The target is L,D-transpeptidase 1 from Mycobacterium tuberculosis.

Target sequence: AVPPLQPIPGVASVSPANGAVVGVAHPVVVTFTTPVTDRRAVERSIRISTPHNTTGHFEWVASNVVRWVPHRYWPPHTRVSVGVQELTEGFETGDALIGVASISAHTFTVSRNGEVLRTMPASLGKPSRPTPIGSFHAMSKERTVVMDSRTIGIPLNSSDGYLLTAHYAVRVTWSGVYVHSAPWSVNSQGYANVSHGCINLSPDNAAWYFDAVTVGDPIEVVG

Starting minibinder sequence: DIEKGWSPKQKELLEENRRALKEFKQDMDDPEAMKRYVDANKKLIKELGPKSKKAQEVVDEWPPI

Predicted starting complex, target first:
């Protein structure tokens, strides 16, 4: 028999993985094997269930990749069920570990389930290179990252050029904003914003946050 | 020129700061160059007064790193 036409392509992956424990800002990401032509049909086929009705919205980030982003964080310690076509899986959220970077206060404050654990002196982007304001999440953790200004079109010999190894790095944006150890700017942390957009912390504070943070934990940047 | 009207000591520390920065940028993973840069920043800001307008002008001049 001729198989019926598939209006929705097959599922290549669903993130978070089945059984994972992630931060309360982690989106549900569905990757399809081929480009999607009927996005609304795909959106109707994705079922997200929590014990309480968590609302969110869809964002298409590639022709074959869609995200479901909660409007307000997932509740902490909550099982989230994800159904896509015949695939069913689930993940759990951990603590609400929320980092708030304040441009005006020069701080990075981390709380867990509403209790402040640490307020850290920070140096964010200079006014000419501002840290973007908004709601983000810890995208990845890397013990070291080479930060090379040439990757964003700035020559090394420019006054704005840099080539350095950053330690205890937590990615905030695809464009290259990180929370990381920045021993070169410790005199500015808490007092002035001097970075190229990253959230600069002391080595001890960066290591602490790196150890505490889970992928999907919220990172909020405020004015 | 941000140093117009500064004392000779303030100008000396600014020159030291700029020299340390130049050395640091040659190899930003060199811990000795980084330490000299951090120490030069500290000395300059202490001399100017951390909340002074002069200190703010110096901070504004530093490269975005």
């Amino acid at each position: 028999a001729v198989p019926p036409l598939q209006p929705i392509p097959g599922v290549a992956s669903v993130s978070p993985a089945n059984g994972a424990v992630v931060g309360v800002a982690h989106p549900v990401v569905v990757t399809f094997t081929t480009p999607v032509t009927d996005r609304r049909a795909v959106e109707r086929s994705i079922r997200i269930s929590t014990p309480h009705n968590t609302t969110g919205h869809f964002e298409w980030v590639a022709s074959n990749v869609v995200r479901w982003v909660p409007h307000r964080y997932w509740p902490p310690h909550t099982r989230v069920s994800v159904g896509v076509q015949e695939l069913t899986e689930g993940f759990e959220t951990g603590d609400a570990l929320i980092g708030v970077a304040s441009i005006s206060a020069h701080t990075f404050t981390v709380s867990r389930n509403g209790e402040v654990l640490r307020t850290m002196p920070a140096s964010l982007g200079k006014p000419s290179r501002p840290t973007p304001i908004g709601s983000f999440h810890a995208m990845s953790k890397e013990r070291t990252v080479v930060m090379d200004s040439r990757t964003i079109g700035i020559p090394l010999n420019s006054s704005d050029g840099y080539l350095l190894t950053a330690h205890y790095a937590v990615r905030v944006t695809w464009s290259g904003v990180y929370v990381h150890s920045a021993p070169w700017s410790v005199n500015s942390q808490g007092y002035a914003n001097v970075s190229h957009g990253c959230i600069n912390l002391s080595p001890d504070n960066a290591a602490w946050y790196f150890d505490a943070v889970t992928v999907g934990d919220p990172i909020e940047v405020v004015g | 020129d941000i140093e117009k009207g500064w004392s000779p000591k303030q100008k000396e520390l600014l020159e030291e700061n700029r020299r340390a920065l130049k050395e640091f940028k040659q190899d930003m993973d060199d811990p000795e160059a980084m330490k000299r840069y951090v120490d030069a920043n500290k000395k300059l800001i202490k001399e100017l007064g951390p909340k002074s307008k002069k200190a703010q002008e110096v901070v504004d001049e530093w490269p975005p790193i």

All structures and outcomes described here are computed predictions, and none is a laboratory measurement.

## Round 1: p.Asp60Gly

The substitution p.Asp60Gly alters a residue in the binder's third helix whose backbone hydrogen-bonds to target Lys126. In the prediction, the variant looks like neither a better nor a worse binder than the starting sequence, which remains the working design. Gly60 has no lasting contact, but binder Asn41 gains a hydrogen bond to target Asn187. The link to Lys126 appears dispensable or readily offset.

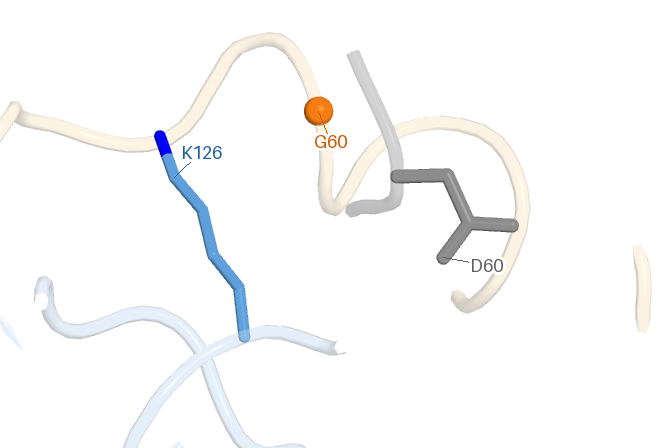
The p.Asp60Gly site and target Lys126, with the old side chain in gray, the new residue in orange and the target in blue. Throughout, dashed lines are the polar contacts of just the one model drawn; a bond that most other predictions lack is treated as absent in the text.

## Round 2: p.Met34Val, p.Pro63Asp and p.Ile65Tyr

Binder Met34, in the second helix, rests on target Pro183 and Trp184. In the binder's tail, Pro63 only grazes the target, while Ile65 lies against Trp184 and forms backbone hydrogen bonds with target Trp184, Val194 and Asn200. With all three substitutions, the binder is predicted to bind far more loosely, and they are discarded. No reliable binding arrangement emerges, and the loss cannot be assigned to any one substitution.

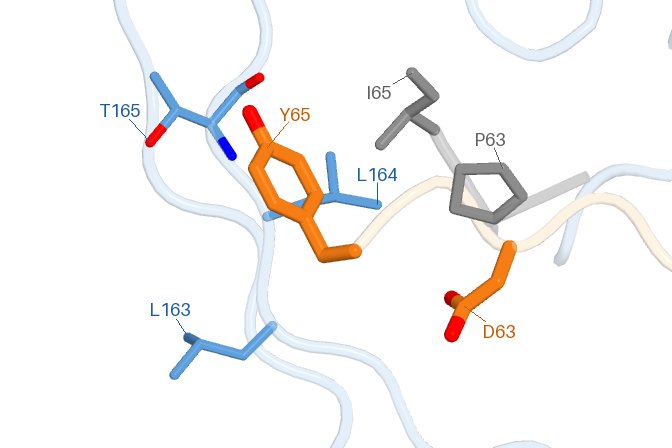
The p.Ile65Tyr and p.Pro63Asp sites with target Leu163, Leu164 and Thr165, the previous binder overlaid on the new pose.

## Round 3: p.Lys42His

Lys42, in the binder's second helix, makes marginal contact with target Asn187. For this binder, p.Lys42His is predicted to help binding, and it enters the working design. His42 is just as peripheral. Elsewhere, binder Asn41 gains a hydrogen bond to Asn187, Asp60 a salt bridge with target Lys126, and Trp62 contact with target Val194. The benefit is presumably indirect and may depend on the surrounding sequence.

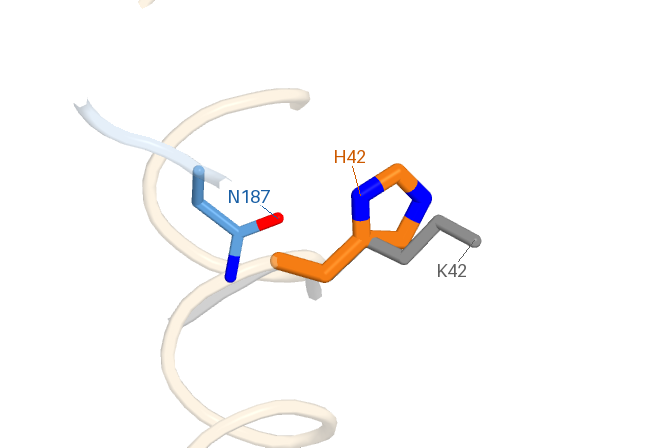
The p.Lys42His site beside target Asn187.

## Round 4: p.Asp29Thr

Asp29, in the loop after the binder's first helix, sits against target Leu164 and Thr165 and hydrogen-bonds to the latter's backbone and side chain. As modelled, the p.Asp29Thr variant looks like a far worse binder than the working design and is dropped. It cannot be placed on the target with confidence. A neutral, branched threonine probably cannot reproduce the carboxylate's hydrogen bonding.

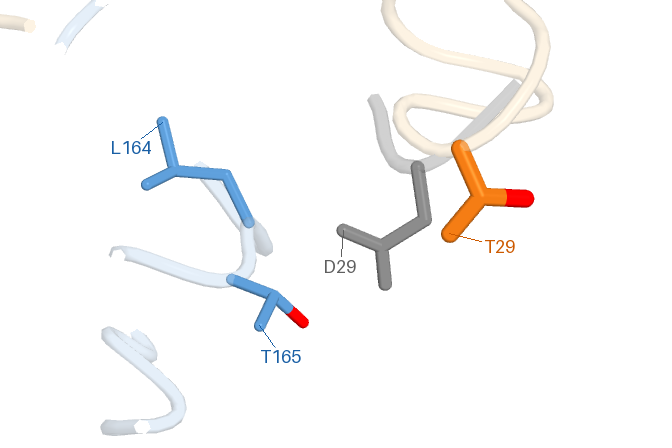
The p.Asp29Thr site with target Leu164 and Thr165.

## Round 5: p.Pro63Phe

Binder Pro63 now lies against target Trp184. With p.Pro63Phe, the binder is expected to hold the target much more loosely, so proline stays. Phe63 contacts target Tyr162 as well as Trp184, but binder Lys25 loses hydrogen bonds to target Ser158 and Gly161, and binder Asp60 loses its salt bridge. Accommodating the bulky ring may displace other parts of the interface.

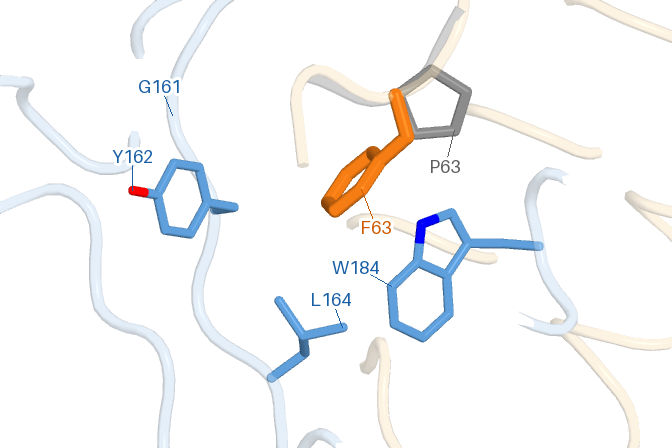
The p.Pro63Phe site with target Gly161, Tyr162, Leu164 and Trp184.

## Round 6: p.Phe24Tyr, p.Asn41Gln and p.His42Lys

Phe24, in the binder's first helix, contacts target Trp184, while binder Asn41 hydrogen-bonds to target Asn187 and binder His42 brushes it. Together, the substitutions probably hinder predicted binding, and none is retained. Each new residue keeps its predecessor's contact, although contacts elsewhere with target Lys126, Tyr191 and Val194 are lost. This round does not isolate a cause.

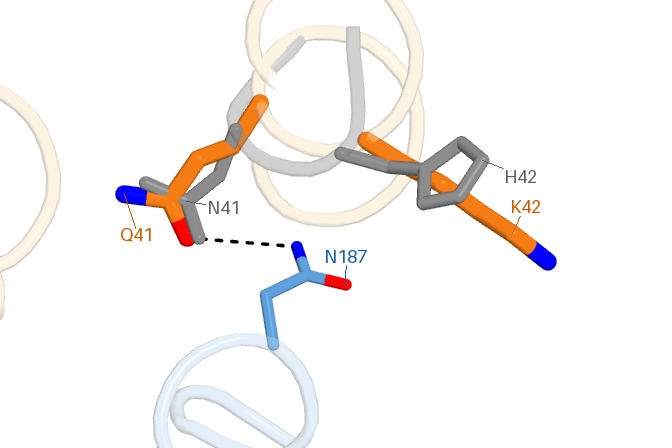
The p.Asn41Gln and p.His42Lys sites near target Asn187.

## Round 7: p.Asn41Gln

Here p.Asn41Gln alone lengthens the binder amide that hydrogen-bonds to target Asn187. The modelled variant looks no better or worse than the working design, which is unchanged. Gln41 keeps that bond, packs against Asn187 and bonds to the backbone of target Trp184. Losses elsewhere, including the bond from binder Lys25 to target Gly161, may cancel these gains.

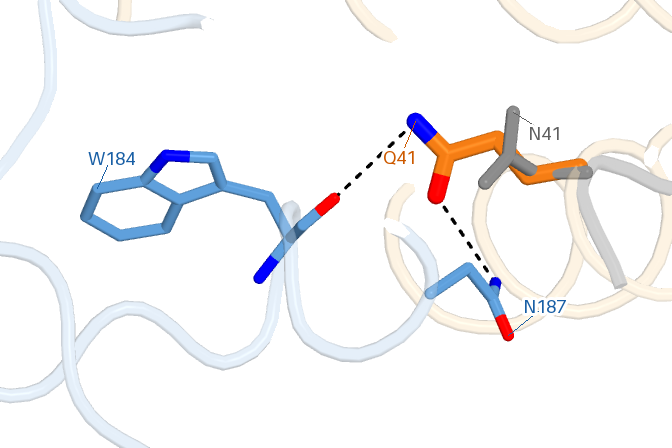
The p.Asn41Gln site with target Trp184 and Asn187.

## Round 8: p.Pro64Tyr

Pro64, in the binder's tail, rests on target Asp160 and Tyr162 and shares a backbone hydrogen bond with target His196. Once p.Pro64Tyr is introduced, predicted binding is far looser, and the variant is set aside. Tyr64 hydrogen-bonds to target Lys126 and Asp160 and contacts Ser195 and His196. However, its binder neighbors Pro63 and Ile65 lose interactions with target Trp184, suggesting that the compact, rigid proline helps position the tail.

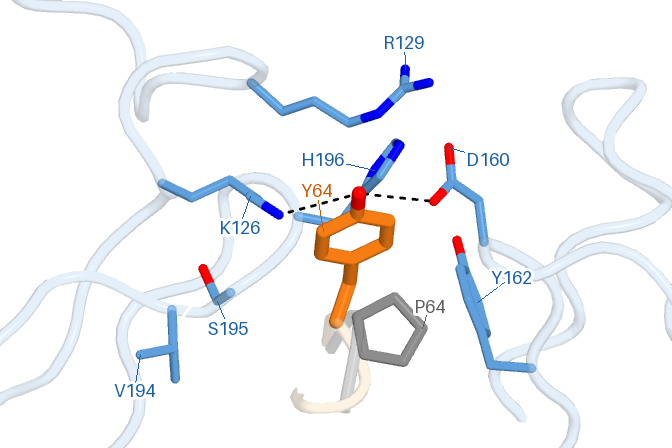
The p.Pro64Tyr site with target residues including Lys126, Asp160, Tyr162, Ser195 and His196.

## Round 9: p.Met28Leu, p.Lys53Pro and p.Asp60Leu

Binder loop residue Met28 lies against target Tyr162 and Leu164. In the binder's third helix, Lys53 has no persistent contact and Asp60 pairs with target Lys126. The combination is computed to be binding-neutral and is not carried forward. Leu28 preserves the hydrophobic contacts, Pro53 remains unengaged, and Leu60 only skims the target. The salt bridge seems inessential, though opposing effects could be hidden.

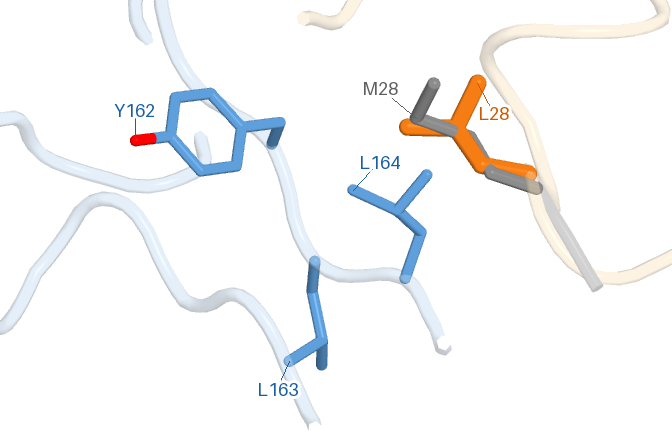
The p.Met28Leu site with target Tyr162, Leu163 and Leu164.

## Round 10: p.Trp62Leu

Trp62, in the binder's tail, contacts target Val194. The p.Trp62Leu variant looks like a much worse binder in the prediction and is rejected. Leu62 finds no stable partner, and binder Pro63 moves from target Trp184 to Lys126. Because the Trp62 contact also disappears in round 9 without net cost, rearrangement of the tail is a likelier cause than that loss alone.

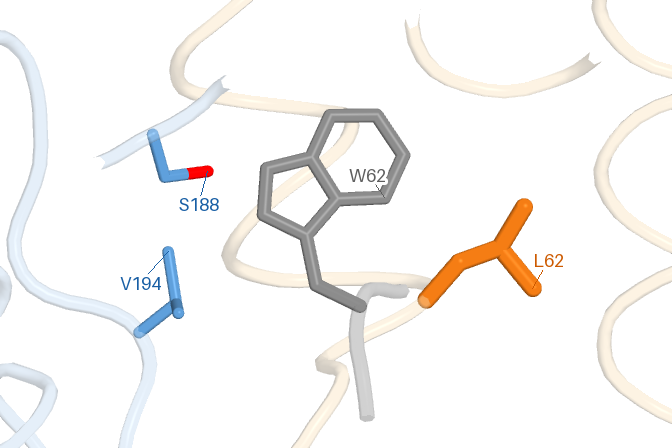
The p.Trp62Leu site with target Ser188 and Val194.

## Round 11: p.Gln56Ile

Gln56, in the binder's third helix, hydrogen-bonds to the backbone of target Tyr191. With p.Gln56Ile, the binder is predicted to bind more loosely, and glutamine is kept. Ile56 makes no sustained contact, and binder Pro50 and Lys51 also disengage from Tyr191. The hydrogen bond, which an isoleucine side chain cannot form, may help seat this region.

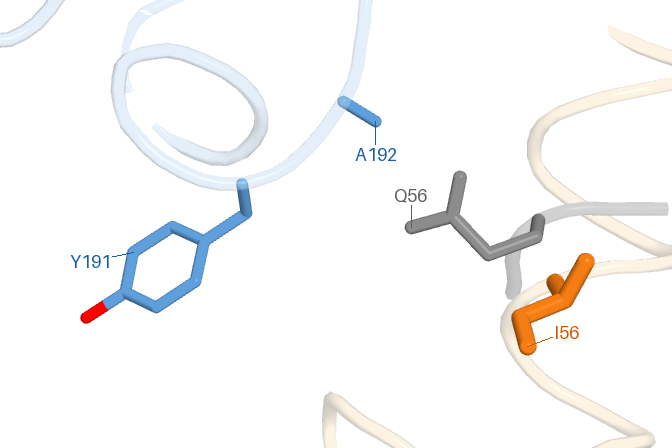
The p.Gln56Ile site near target Tyr191 and Ala192.

## Round 12: p.Gln56Trp

The substitution p.Gln56Trp replaces the same binder glutamine, with its bond to target Tyr191, by a large aromatic residue. It is predicted to hinder binding severely and is discarded. Trp56 covers target Ser188, Tyr191 and Ala192 without restoring the hydrogen bond, and binder Met34 leaves target Trp184. Added bulk may compound the missing polar contact by shifting the binder.

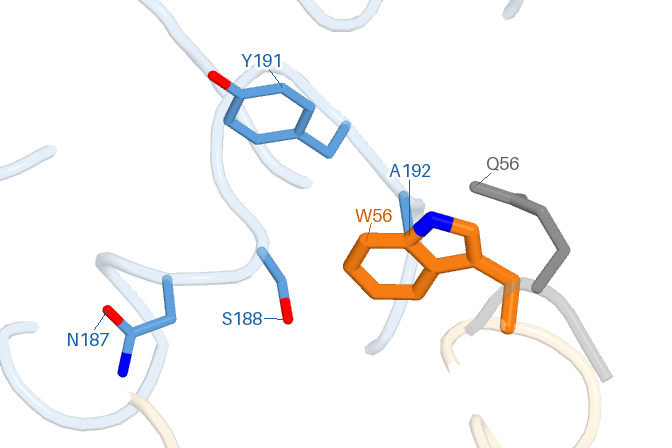
The p.Gln56Trp site with target Asn187, Ser188, Tyr191 and Ala192.

## Round 13: p.Asn41Gln, p.Val59Phe and p.Pro63Ser

Binder Asn41 bonds to target Asn187, Val59 in the third helix contacts target Val194, and Pro63 rests on target Trp184. As modelled, the triple variant looks like a better binder and becomes the working design. Gln41 both bonds to and packs against Asn187, Phe59 lies across target Asn187, Ser188 and Ala192, and Ser63 hydrogen-bonds to target Lys126 through backbone and side chain. The broad ring and small hydroxyl plausibly suit these surfaces. No substitution can be credited individually, and p.Asn41Gln alone is neutral in round 7.

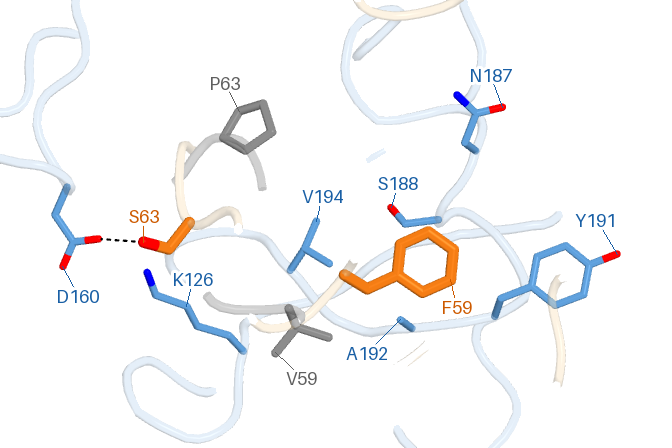
The p.Val59Phe and p.Pro63Ser sites with target residues including Lys126, Asn187, Ser188, Ala192 and Val194.

## Round 14: p.Gln41Ser

Binder Gln41 engages target Asn187 through packing and hydrogen bonding. After p.Gln41Ser, the binder is expected to bind more loosely, so glutamine remains. Ser41 retains the bond but not the packing, and binder Met34 and Val38 lose contact with target Trp184. Serine, shorter than either amide, may reach Asn187 only by shifting the second helix.

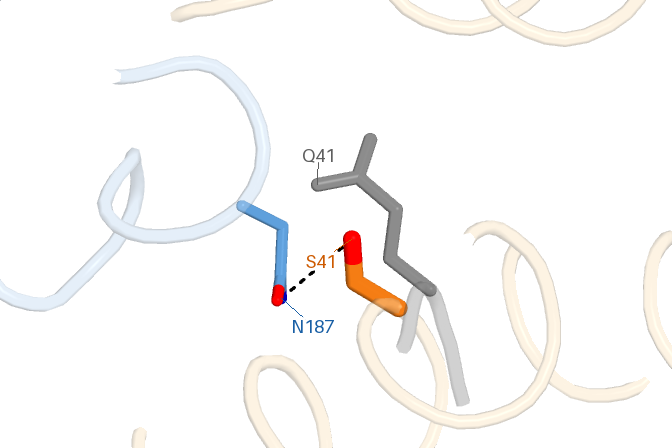
The p.Gln41Ser site beside target Asn187.

## Round 15: p.Pro50Trp

Pro50, in the loop before the binder's third helix, sits against target Tyr191. For this binder, p.Pro50Trp is predicted to be binding-neutral and is not adopted. Trp50 keeps that contact and bonds to the backbone of target Asn187, while binder Gln41 stops packing there. The substitution appears to trade one interaction for another.

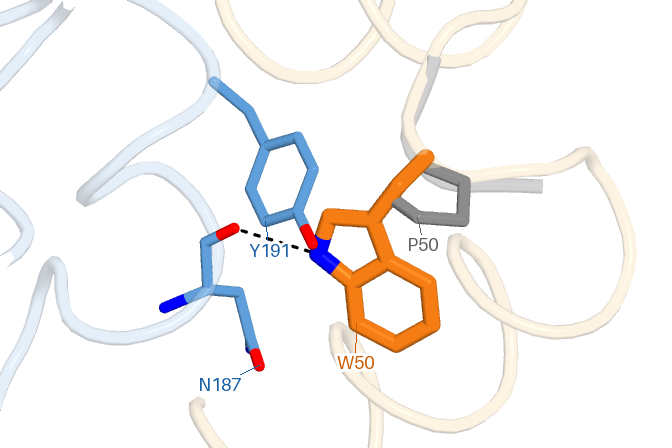
The p.Pro50Trp site with target Asn187 and Tyr191.

## Round 16: p.Trp62Gln

Binder Trp62, which loses its contact with target Val194 in round 13, now has no stable partner. The p.Trp62Gln variant looks like a slightly better binder in the prediction and becomes the working design. Gln62 only grazes Val194, while binder Lys25 regains its bond to target Gly161. A polar residue may suit this now unengaged position, although the changed background prevents a direct comparison with leucine.

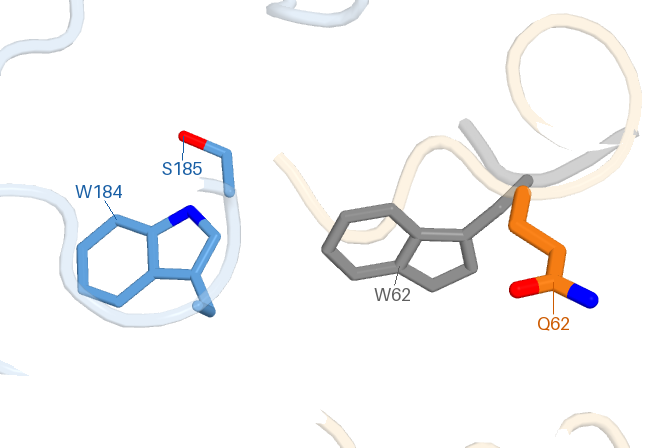
The p.Trp62Gln site with target Trp184 and Ser185.

## Round 17: p.His42Lys

The substitution p.His42Lys restores the binder's original residue where histidine lightly touches target Asn187. With this reversal, the binder is predicted to bind as before, and histidine stays. Lys42 is equally peripheral, while binder Pro64 gains contacts and binder Ile65 loses some. The earlier advantage of histidine thus seems to depend on context.

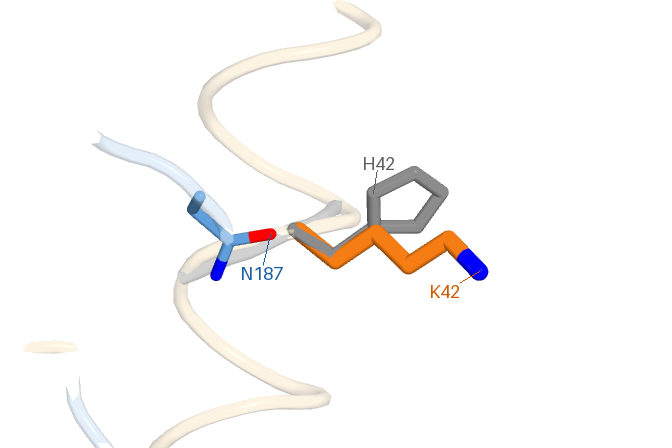
The p.His42Lys site beside target Asn187.

## Round 18: p.Ser63Gln

Binder Ser63 now rests against target Lys126. The substitution p.Ser63Gln is computed to be binding-neutral, and serine is retained. Gln63 contacts both Lys126 and target Val194, while binder Asp29 loses its packing against target Thr165. The position appears to tolerate uncharged polar side chains of different lengths.

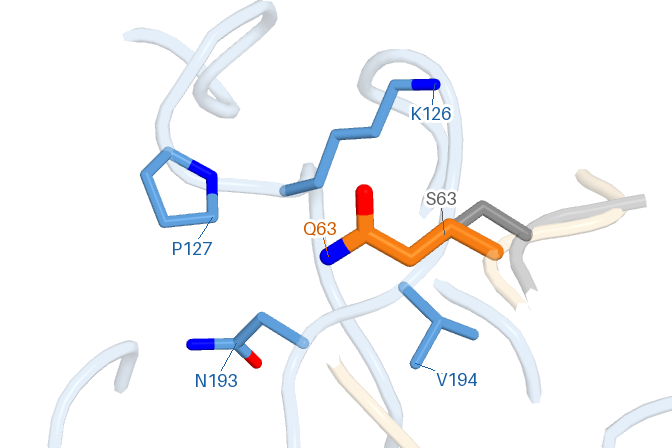
The p.Ser63Gln site with target Lys126, Pro127, Asn193 and Val194.

## Final design and interface preferences

The best design overall comes from round 16 and carries p.Asn41Gln, p.Lys42His, p.Val59Phe, p.Trp62Gln and p.Pro63Ser. It is predicted to bind far better than the starting design, with a confidently modelled interface.

Final sequence: DIEKGWSPKQKELLEENRRALKEFKQDMDDPEAMKRYVDAQHKLIKELGPKSKKAQEVFDEQSPI

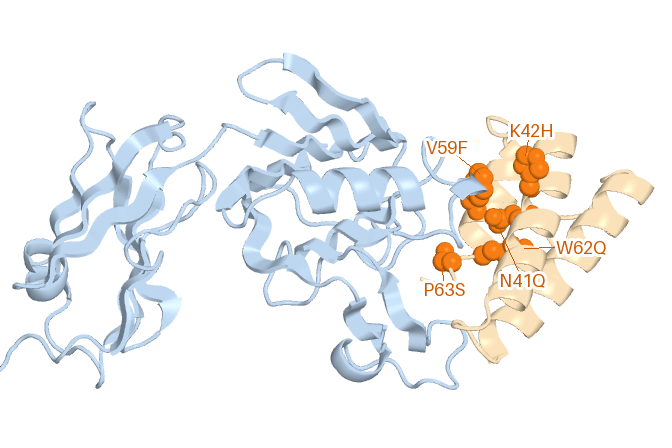
The final complex, with the target in pale blue, the binder in pale orange and side chains that differ from the start as orange spheres.

The predictions favor hydrophobic coverage of target Trp184, supplied by binder Phe24, Met34, Val38 and Ile65, and of target Tyr162 and Leu164, supplied by binder Met28 and Ile65. Polar contacts accompany this packing: binder Lys25 bonds to the target backbone at Ser159 and Gly161, Asp29 to target Thr165, and an amide at binder position 41 to target Asn187. Binder Pro50 and Lys51 rest on target Tyr191, and glutamine is preferred at binder position 56. Binder Phe59 over target Asn187, Ser188 and Ala192 is favored in combination with Gln41 and Ser63. The favored tail keeps Pro64 and, in the final context, has uncharged polar residues at positions 62 and 63.

In the backgrounds tested, the predictions disfavor threonine at binder position 29, serine at 41, isoleucine or tryptophan at 56, leucine at 62, and aromatic rings at 63 or 64. Larger side chains often add local contacts while displacing others, so those additions alone do not imply tighter predicted binding.